# Side-chain changes in a minibinder against a bacterial nucleotidyltransferase

The target was a bacterial nucleotidyltransferase.

Target sequence: MIGDMKLALEVVNSLERDGIIGRYAIGGAMAAVFYAEPVSTFDVDIFIAFPVSLSGLISLSPIYKALAQKGFQQSGEYVEIGGVPVQFLAVYNTLVEEALEKAVDIRYEGVTTRVFSLEHLIAIALQTGRPKDRGRVEMLLSQAKPNMALLEGILQRYGLKGKWKKWTS

Starting binder sequence: SRERERALLRAGKQFLAYMYRQNDGEVSREQFRQAVEYFLRKAREAGFETAPVRQSLLDFYDVLEQ

A model of the two together, with the target as the first chain:
Amino acid sequence: MIGDMKLALEVVNSLERDGIIGRYAIGGAMAAVFYAEPVSTFDVDIFIAFPVSLSGLISLSPIYKALAQKGFQQSGEYVEIGGVPVQFLAVYNTLVEEALEKAVDIRYEGVTTRVFSLEHLIAIALQTGRPKDRGRVEMLLSQAKPNMALLEGILQRYGLKGKWKKWTS
Amino acid sequence: SRERERALLRAGKQFLAYMYRQNDGEVSREQFRQAVEYFLRKAREAGFETAPVRQSLLDFYDVLEQ
């Protein structure tokens, strides 16, 4: 990690503690780092609970305003925190909502955070279905072992068993 | 009302455009449909009538793909 991941997580945790964001978890490529050895640097994708108000539905401005007040300026889709590119994404479907609700607590250099489970990372990649998502699933399976009972339950609930069979055959 | 309906439509388009852009435009129609249905469910939970905007949000995919 080139940047200060510990600082980035401390800042994100402060946003959650202060009520600027709701429950969050790390997803995407950076979450995979917690289960497999990385081959490149990654942006940190922070998935946040869906806002419940109309103003929250249409704006992430309070997040960027709070970060700017802490000295972290937005650059396009990202805010760089301690040299770590961070972006925020509201959960956007039921599978990702489940991934957030069942995210795994972890520690990184003494900082508690949450990451999507290995099983949900696999399921989300199957649902997304891009060539790079298939590569990520193959890399994860080569270095980690999902709980198959949990994974099969997720695949059944979201209609992904066919894709799973195709990708692992 | 029409005002609330228009506000909901704008919010939905902003949410979906943001989701689409954050995925680098690599969003299938089925993934987009699921995001639309998710947004509408959350809107209904917040007390909005969603039927009037549903088809417009589904059709928005074709605008984003251009």

All structures and outcomes described here were computed, and none was verified by measurement.

## 1. Glu26Lys

The first candidate reversed the charge of Glu26, a binder loop residue that lay against the target's Arg130 and formed a salt bridge with it. The variant was predicted to bind more weakly than the starting design, which remained the incumbent. Lys26 found no stable partner, probably because a positive side chain would be repelled by the arginine that had attracted glutamate.

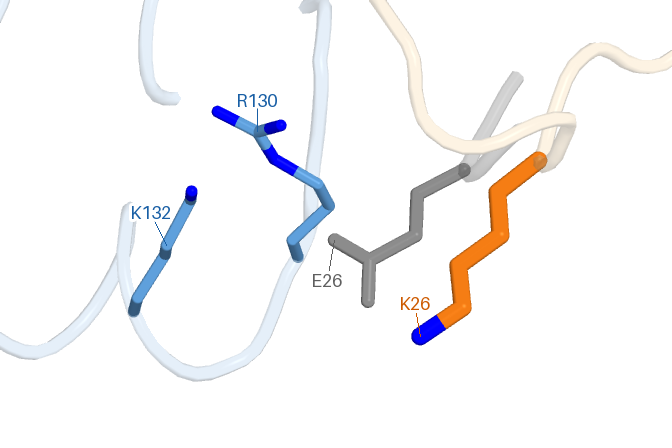
Glu26Lys beside target Arg130 and Lys132, with the old side chain in gray, the new one in orange and target residues in blue. Only one of the repeated predictions is pictured each time, with dashes for its possible hydrogen bonds; only those that persist from model to model count as bonds in the text.

## 2. Tyr38Leu

Leucine replaced Tyr38 in the binder's second helix, where tyrosine contacted target Phe50, Val91, Tyr92 and Asn93 and hydrogen-bonded to Glu97. According to the model, Tyr38Leu probably lowered affinity by a large margin, and it was discarded. The candidate could not be placed reliably on the target, so its contacts were unknown. Leucine may have been too small to cover the same surface as the aromatic ring.

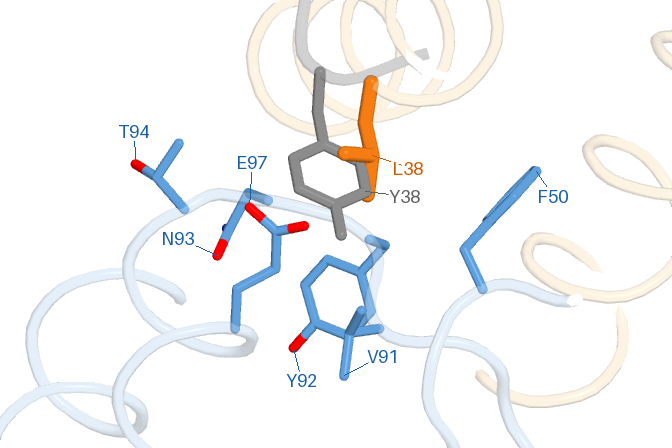
Tyr38Leu with target Phe50, Val91, Tyr92, Asn93, Thr94 and Glu97.

## 3. Asn23Leu

Asn23, at the end of the binder's first helix, only grazed target Tyr92 and Arg130 before it was changed to leucine. Judged against the incumbent, the variant's predicted hold was firmer, and it became the new incumbent. Leu23 settled against target Tyr92 and Thr128, while its backbone hydrogen-bonded to Arg130. A nonpolar side chain plausibly suited the tyrosine ring better than a polar amide had.

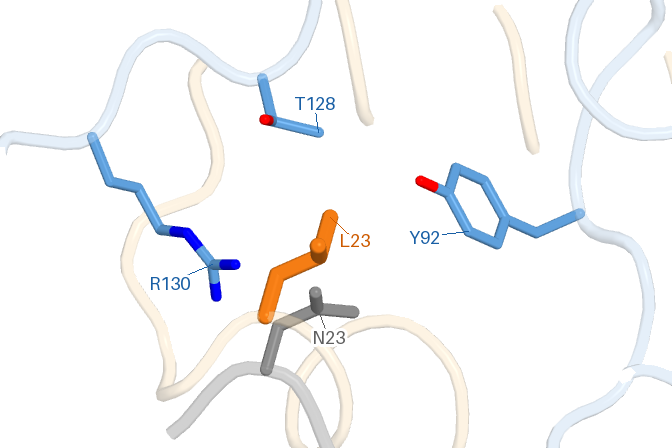
Asn23Leu with target Tyr92, Thr128 and Arg130.

## 4. Leu23Ile

The binder's new Leu23, in contact with target Tyr92, Thr128 and Arg130, was next exchanged for its isomer. With Leu23Ile introduced, computed affinity fell sharply, so leucine stayed. Ile23 retained only Tyr92. Nearby, binder Asp24 traded its salt bridge to target Arg130 for a backbone hydrogen bond, and binder Gln31 lost its bond to target Gln127. Isoleucine branches closer to the backbone than leucine, which suggested that shape mattered here as well as hydrophobicity.

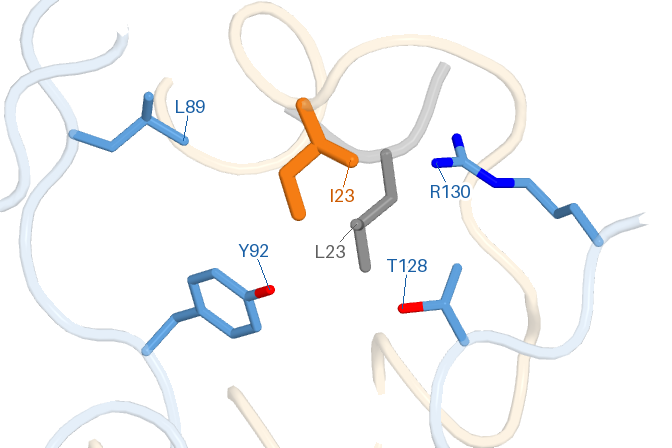
Leu23Ile with target Leu89, Tyr92, Thr128 and Arg130.

## 5. Gln34Leu

This candidate put leucine in place of Gln34, a second-helix binder residue in marginal contact with target Gln127. Gln34Leu seemed to enhance predicted affinity and was carried forward alongside Leu23. Leu34 itself only brushed target Asn93 and Gln127. Elsewhere, binder Arg41 gained a hydrogen bond to target Thr94, and binder Phe39 moved from target Phe50 to Val52. The direct contacts did not explain the gain, although leucine's preference for helices may have contributed.

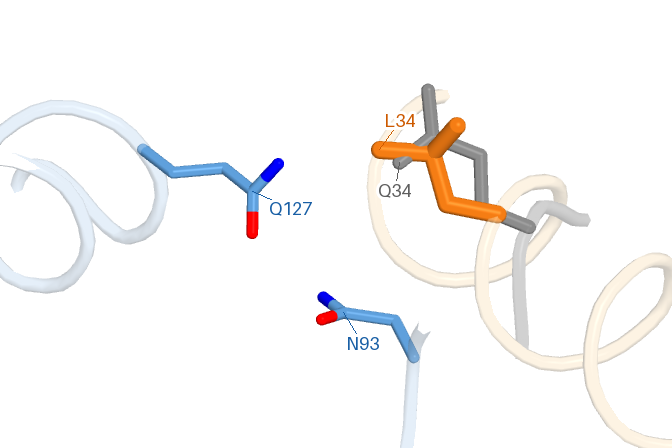
Gln34Leu with target Asn93 and Gln127.

## 6. Ala11Tyr

Ala11, in the binder's first helix, rested against target Gly56 and was enlarged to tyrosine. Variant and incumbent were predicted to bind about equally, and alanine was kept. Tyr11 reached Leu54, Ser55 and Ile58 in the same target loop, but binder Tyr18 and Gln22 lost contact with target Ala90. The gains and losses may have offset one another.

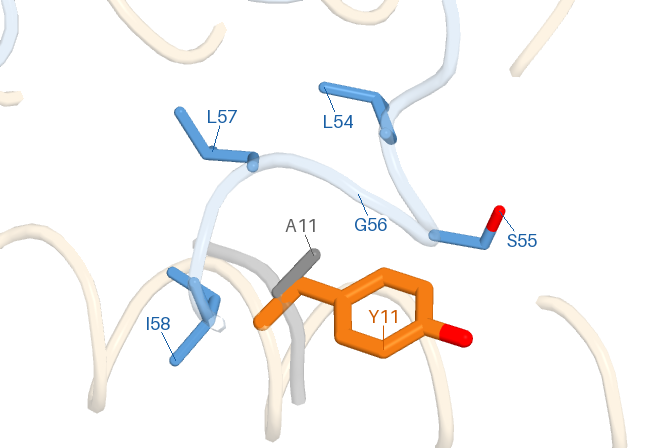
Ala11Tyr with the target loop from Leu54 to Ile58.

## 7. Tyr18Glu

Glutamate replaced the binder's Tyr18, which extended from the first helix to target Leu60 and Ala90 and hydrogen-bonded to the backbone of Phe88. In the model, Tyr18Glu probably made little difference to affinity, and the incumbent stood. Glu18 made no lasting contact, while binder Phe15, Tyr38 and Phe39 all gained packing against target Phe50. Either this compensated, or tyrosine had contributed less than its contacts implied.

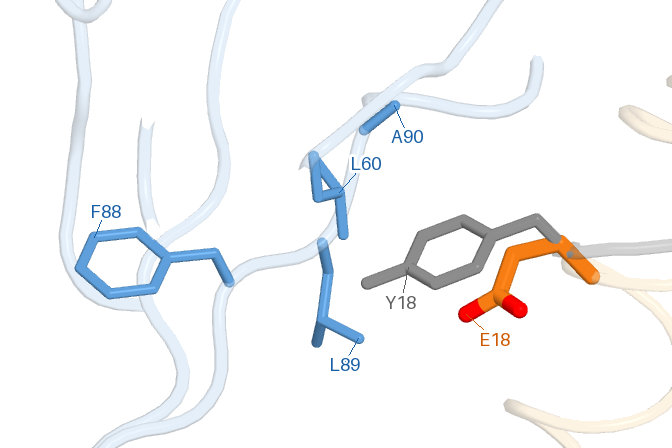
Tyr18Glu with target Leu60, Phe88, Leu89 and Ala90.

## 8. Leu23Ala

Binder Leu23, which in this incumbent leaned on target Tyr92, was shortened to alanine. The variant's modelled hold was far looser than the incumbent's, and it was set aside. Ala23 no longer reached Tyr92 and scarcely met target Arg130. The binder shifted, and its Asp24 lost a salt bridge to target Lys132. Together with the asparagine and isoleucine results, this suggested that leucine's reach and shape helped seat this end of the helix.

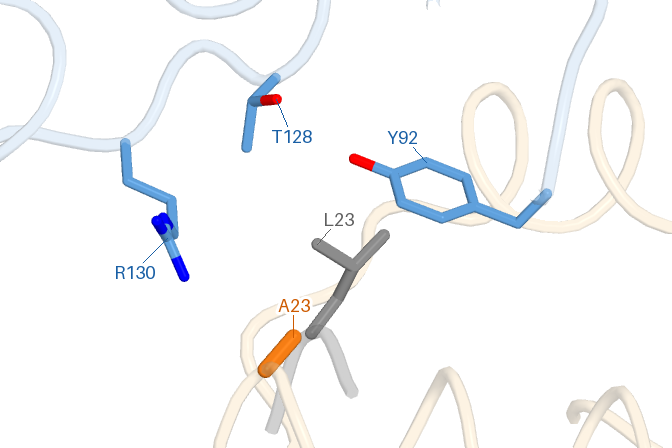
Leu23Ala with target Tyr92, Thr128 and Arg130.

## 9. Met19Trp

Binder Met19, one helical turn from Leu23, also touched target Tyr92. Once tryptophan was introduced there, predicted affinity dropped steeply, and methionine was retained. Trp19 kept Tyr92 and added target Leu89, but the binder was displaced and its Leu23 came away from Tyr92. The rigid indole probably needed more room than the flexible methionine had occupied.

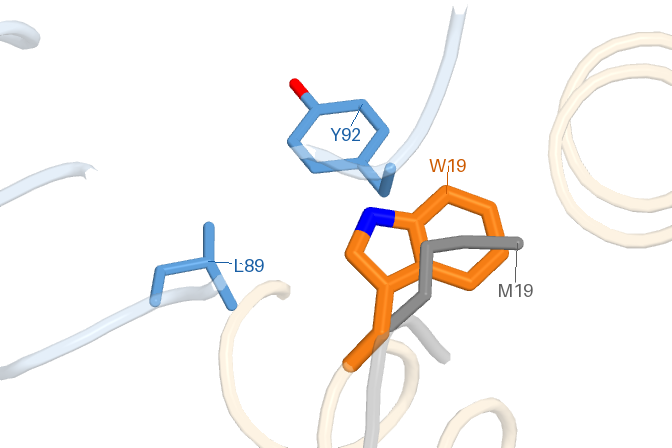
Met19Trp with target Leu89 and Tyr92.

## 10. Tyr38Gln

Glutamine was tried in place of binder Tyr38, which now lay along target Val91 to Thr94 and hydrogen-bonded to Glu97. Tyr38Gln appeared to diminish computed affinity greatly and was not adopted. In a shifted pose, Gln38 touched target Phe50, Tyr92 and Asn93 and bonded to the backbone of Val91, but lost Thr94 and Glu97. Since neither leucine nor glutamine could stand in, the length and broad ring of tyrosine were the likely requirement.

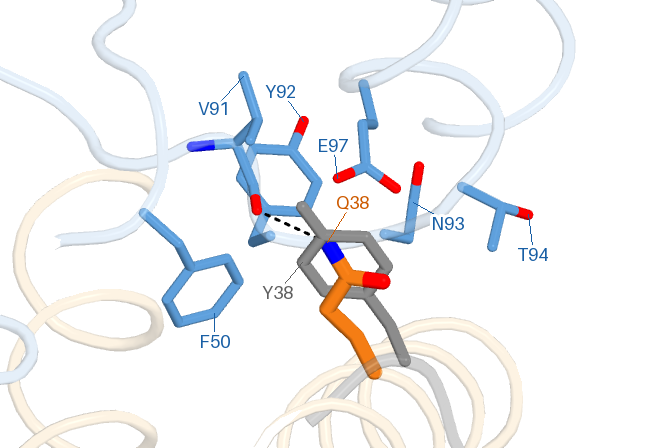
Tyr38Gln with target Phe50, Val91, Tyr92, Asn93, Thr94 and Glu97.

## 11. Phe48Ile

Phe48, a binder loop residue lying against target Val52 and Leu54, was changed to isoleucine. Set beside the incumbent, the variant was expected to bind about as well, so phenylalanine remained. Ile48 made only glancing contact with target Ser53 and Leu54. Close packing at this spot apparently contributed little.

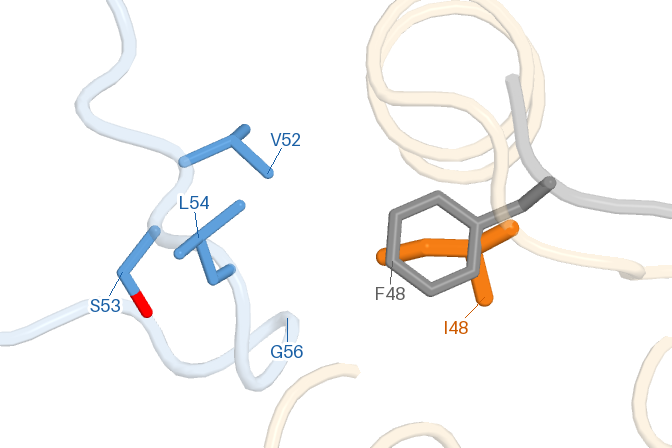
Phe48Ile with target Val52, Ser53, Leu54 and Gly56.

## 12. Leu34His

Histidine replaced binder Leu34, which sat just within reach of target Asn93 and Gln127. By the model's estimate, Leu34His probably reduced affinity, and leucine was kept. His34 made the same faint contacts, so these offered no explanation. The order of preference, with leucine above both glutamine and histidine, would fit a benefit from a nonpolar, helix-favoring residue.

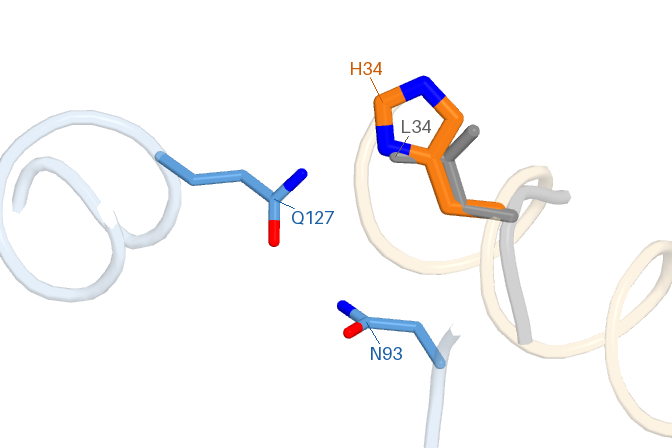
Leu34His with target Asn93 and Gln127.

## 13. Tyr18Arg

Binder Tyr18, touching target Leu60 and Ala90 and bonded to the Phe88 backbone, was this time changed to arginine. Relative to the incumbent, the predicted hold was neither firmer nor looser, and tyrosine stayed. Arg18 kept Leu60 and hydrogen-bonded to the backbone of target Leu57 and Ile58. With aromatic, acidic and basic residues faring alike, the position appeared permissive.

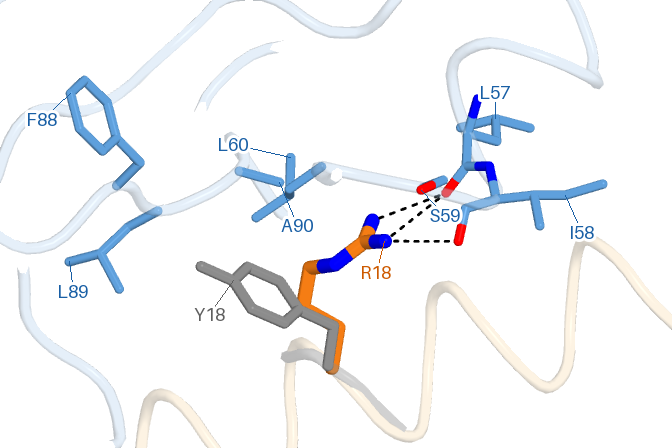
Tyr18Arg with target Leu57 to Leu60 and Phe88 to Ala90.

## 14. Ala7Phe

Ala7, early in the binder's first helix, hardly reached target Leu54. With phenylalanine in its place, computed affinity held roughly steady, and the incumbent was unchanged. Phe7 lay against target Gly56. A loop glycine presumably offered too little surface to bury a large ring usefully.

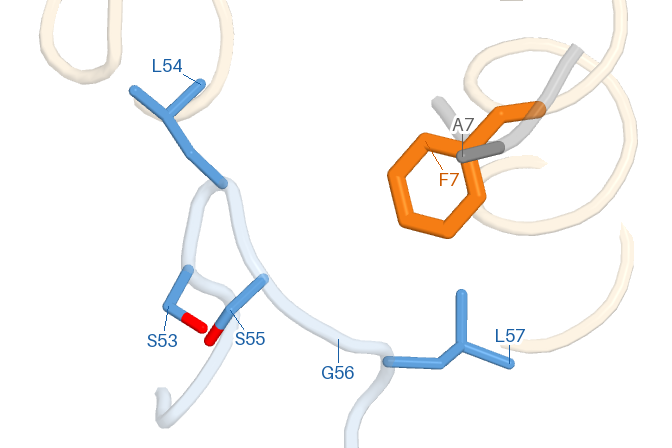
Ala7Phe with the target loop from Ser53 to Leu57.

## 15. Phe15Lys

Lysine replaced Phe15, a first-helix binder residue that contacted target Ile58 and Tyr92. Phe15Lys seemed to weaken modelled binding and was dropped. Lys15 lay against target Phe50 and Leu57 and bonded to the latter's backbone, but gave up both of the ring's partners. The new hydrogen bond probably could not repay the lost packing and the cost of placing a charge among nonpolar residues.

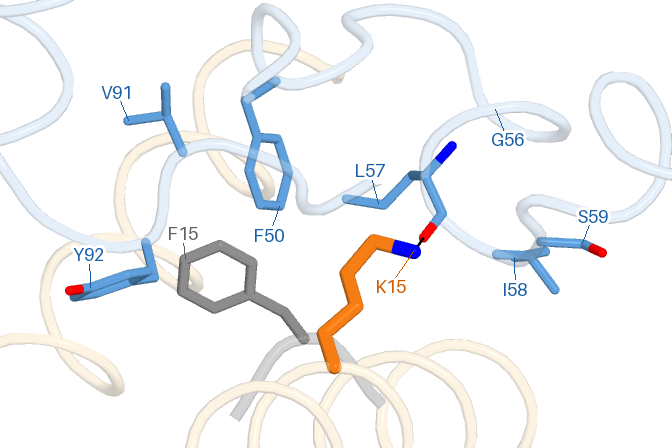
Phe15Lys with target Phe50, Gly56 to Ser59, Val91 and Tyr92.

## 16. Phe15Met

The same binder residue, Phe15, spanning target Ile58 and Tyr92, was then changed to methionine. Compared with the incumbent, this variant was predicted to bind less tightly, so phenylalanine was retained. Met15 kept Ile58 and gained target Phe50, but neither it nor binder Leu23 still packed against Tyr92. Both replacements at position 15 had lost that tyrosine, suggesting that an aromatic ring engaged it better than a flexible chain.

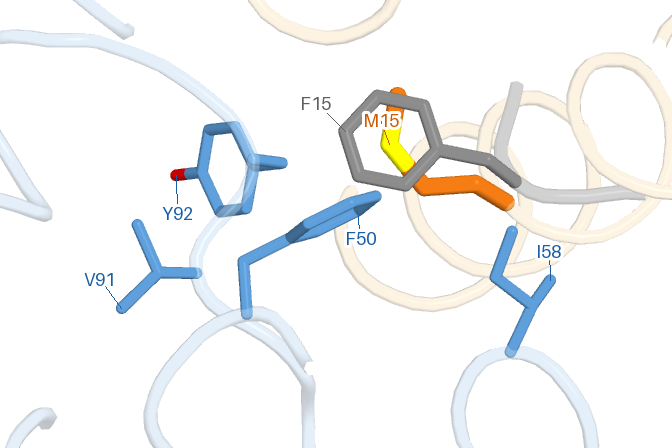
Phe15Met with target Phe50, Ile58, Val91 and Tyr92.

## 17. Gln31Asn

Gln31, in the binder's second helix, touched target Gln127 and hydrogen-bonded to its backbone; this candidate shortened it to asparagine. According to the model, Gln31Asn probably raised affinity, and the variant became the incumbent. Asn31 preserved the same interactions, while binder Tyr38 lost its hydrogen bond to target Glu97. The contacts did not account for the gain, though a shorter side chain may have sacrificed less flexibility in making the same bond.

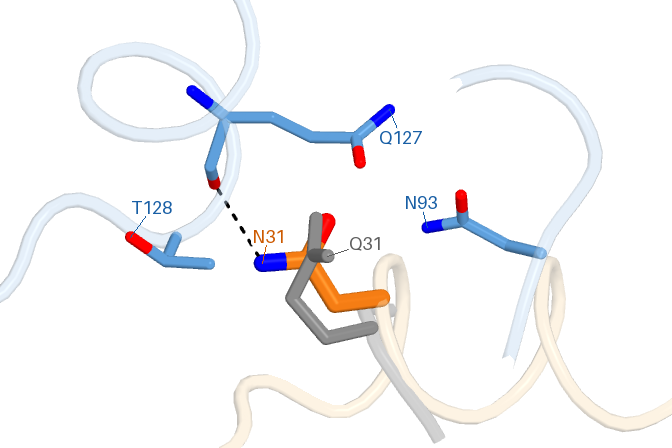
Gln31Asn with target Asn93, Gln127 and Thr128.

## The best design and the target's preferences

The best design combined Asn23Leu, Gln31Asn and Gln34Leu. Its interface was modelled with confidence, and it was predicted to bind far better than the starting design.

Final binder sequence: SRERERALLRAGKQFLAYMYRQLDGEVSRENFRLAVEYFLRKAREAGFETAPVRQSLLDFYDVLEQ

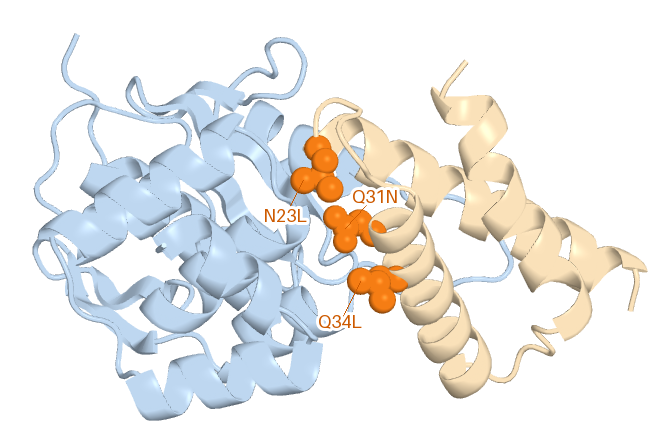
The whole final complex, with the target in pale blue, the binder in pale orange and the side chains changed by Asn23Leu, Gln31Asn and Gln34Leu as orange spheres.

The predictions favored a binder that fitted closely around the target's Tyr92, using an aromatic ring at position 15, a flexible methionine at 19, leucine at 23 and tyrosine at 38. Binder Tyr38 probably mattered more for its packing than for its hydrogen bond, which the best design lacked. Around this core, the model preferred an acidic residue at binder position 26 near target Arg130, a short amide at 31 facing the backbone of target Gln127, and leucine at 34 despite its slight contact.

The changes to avoid, by the same predictions, were smaller side chains at 23 or 38, branching near the backbone at 23, a bulky ring at 19, loss of the ring at 15, a positive charge at 26 and histidine at 34. Binder positions 7, 11, 18 and 48 tolerated the replacements tried without benefiting from them. Added contacts at those positions did less for predicted affinity than side chains of suitable size and shape around the target's Tyr92.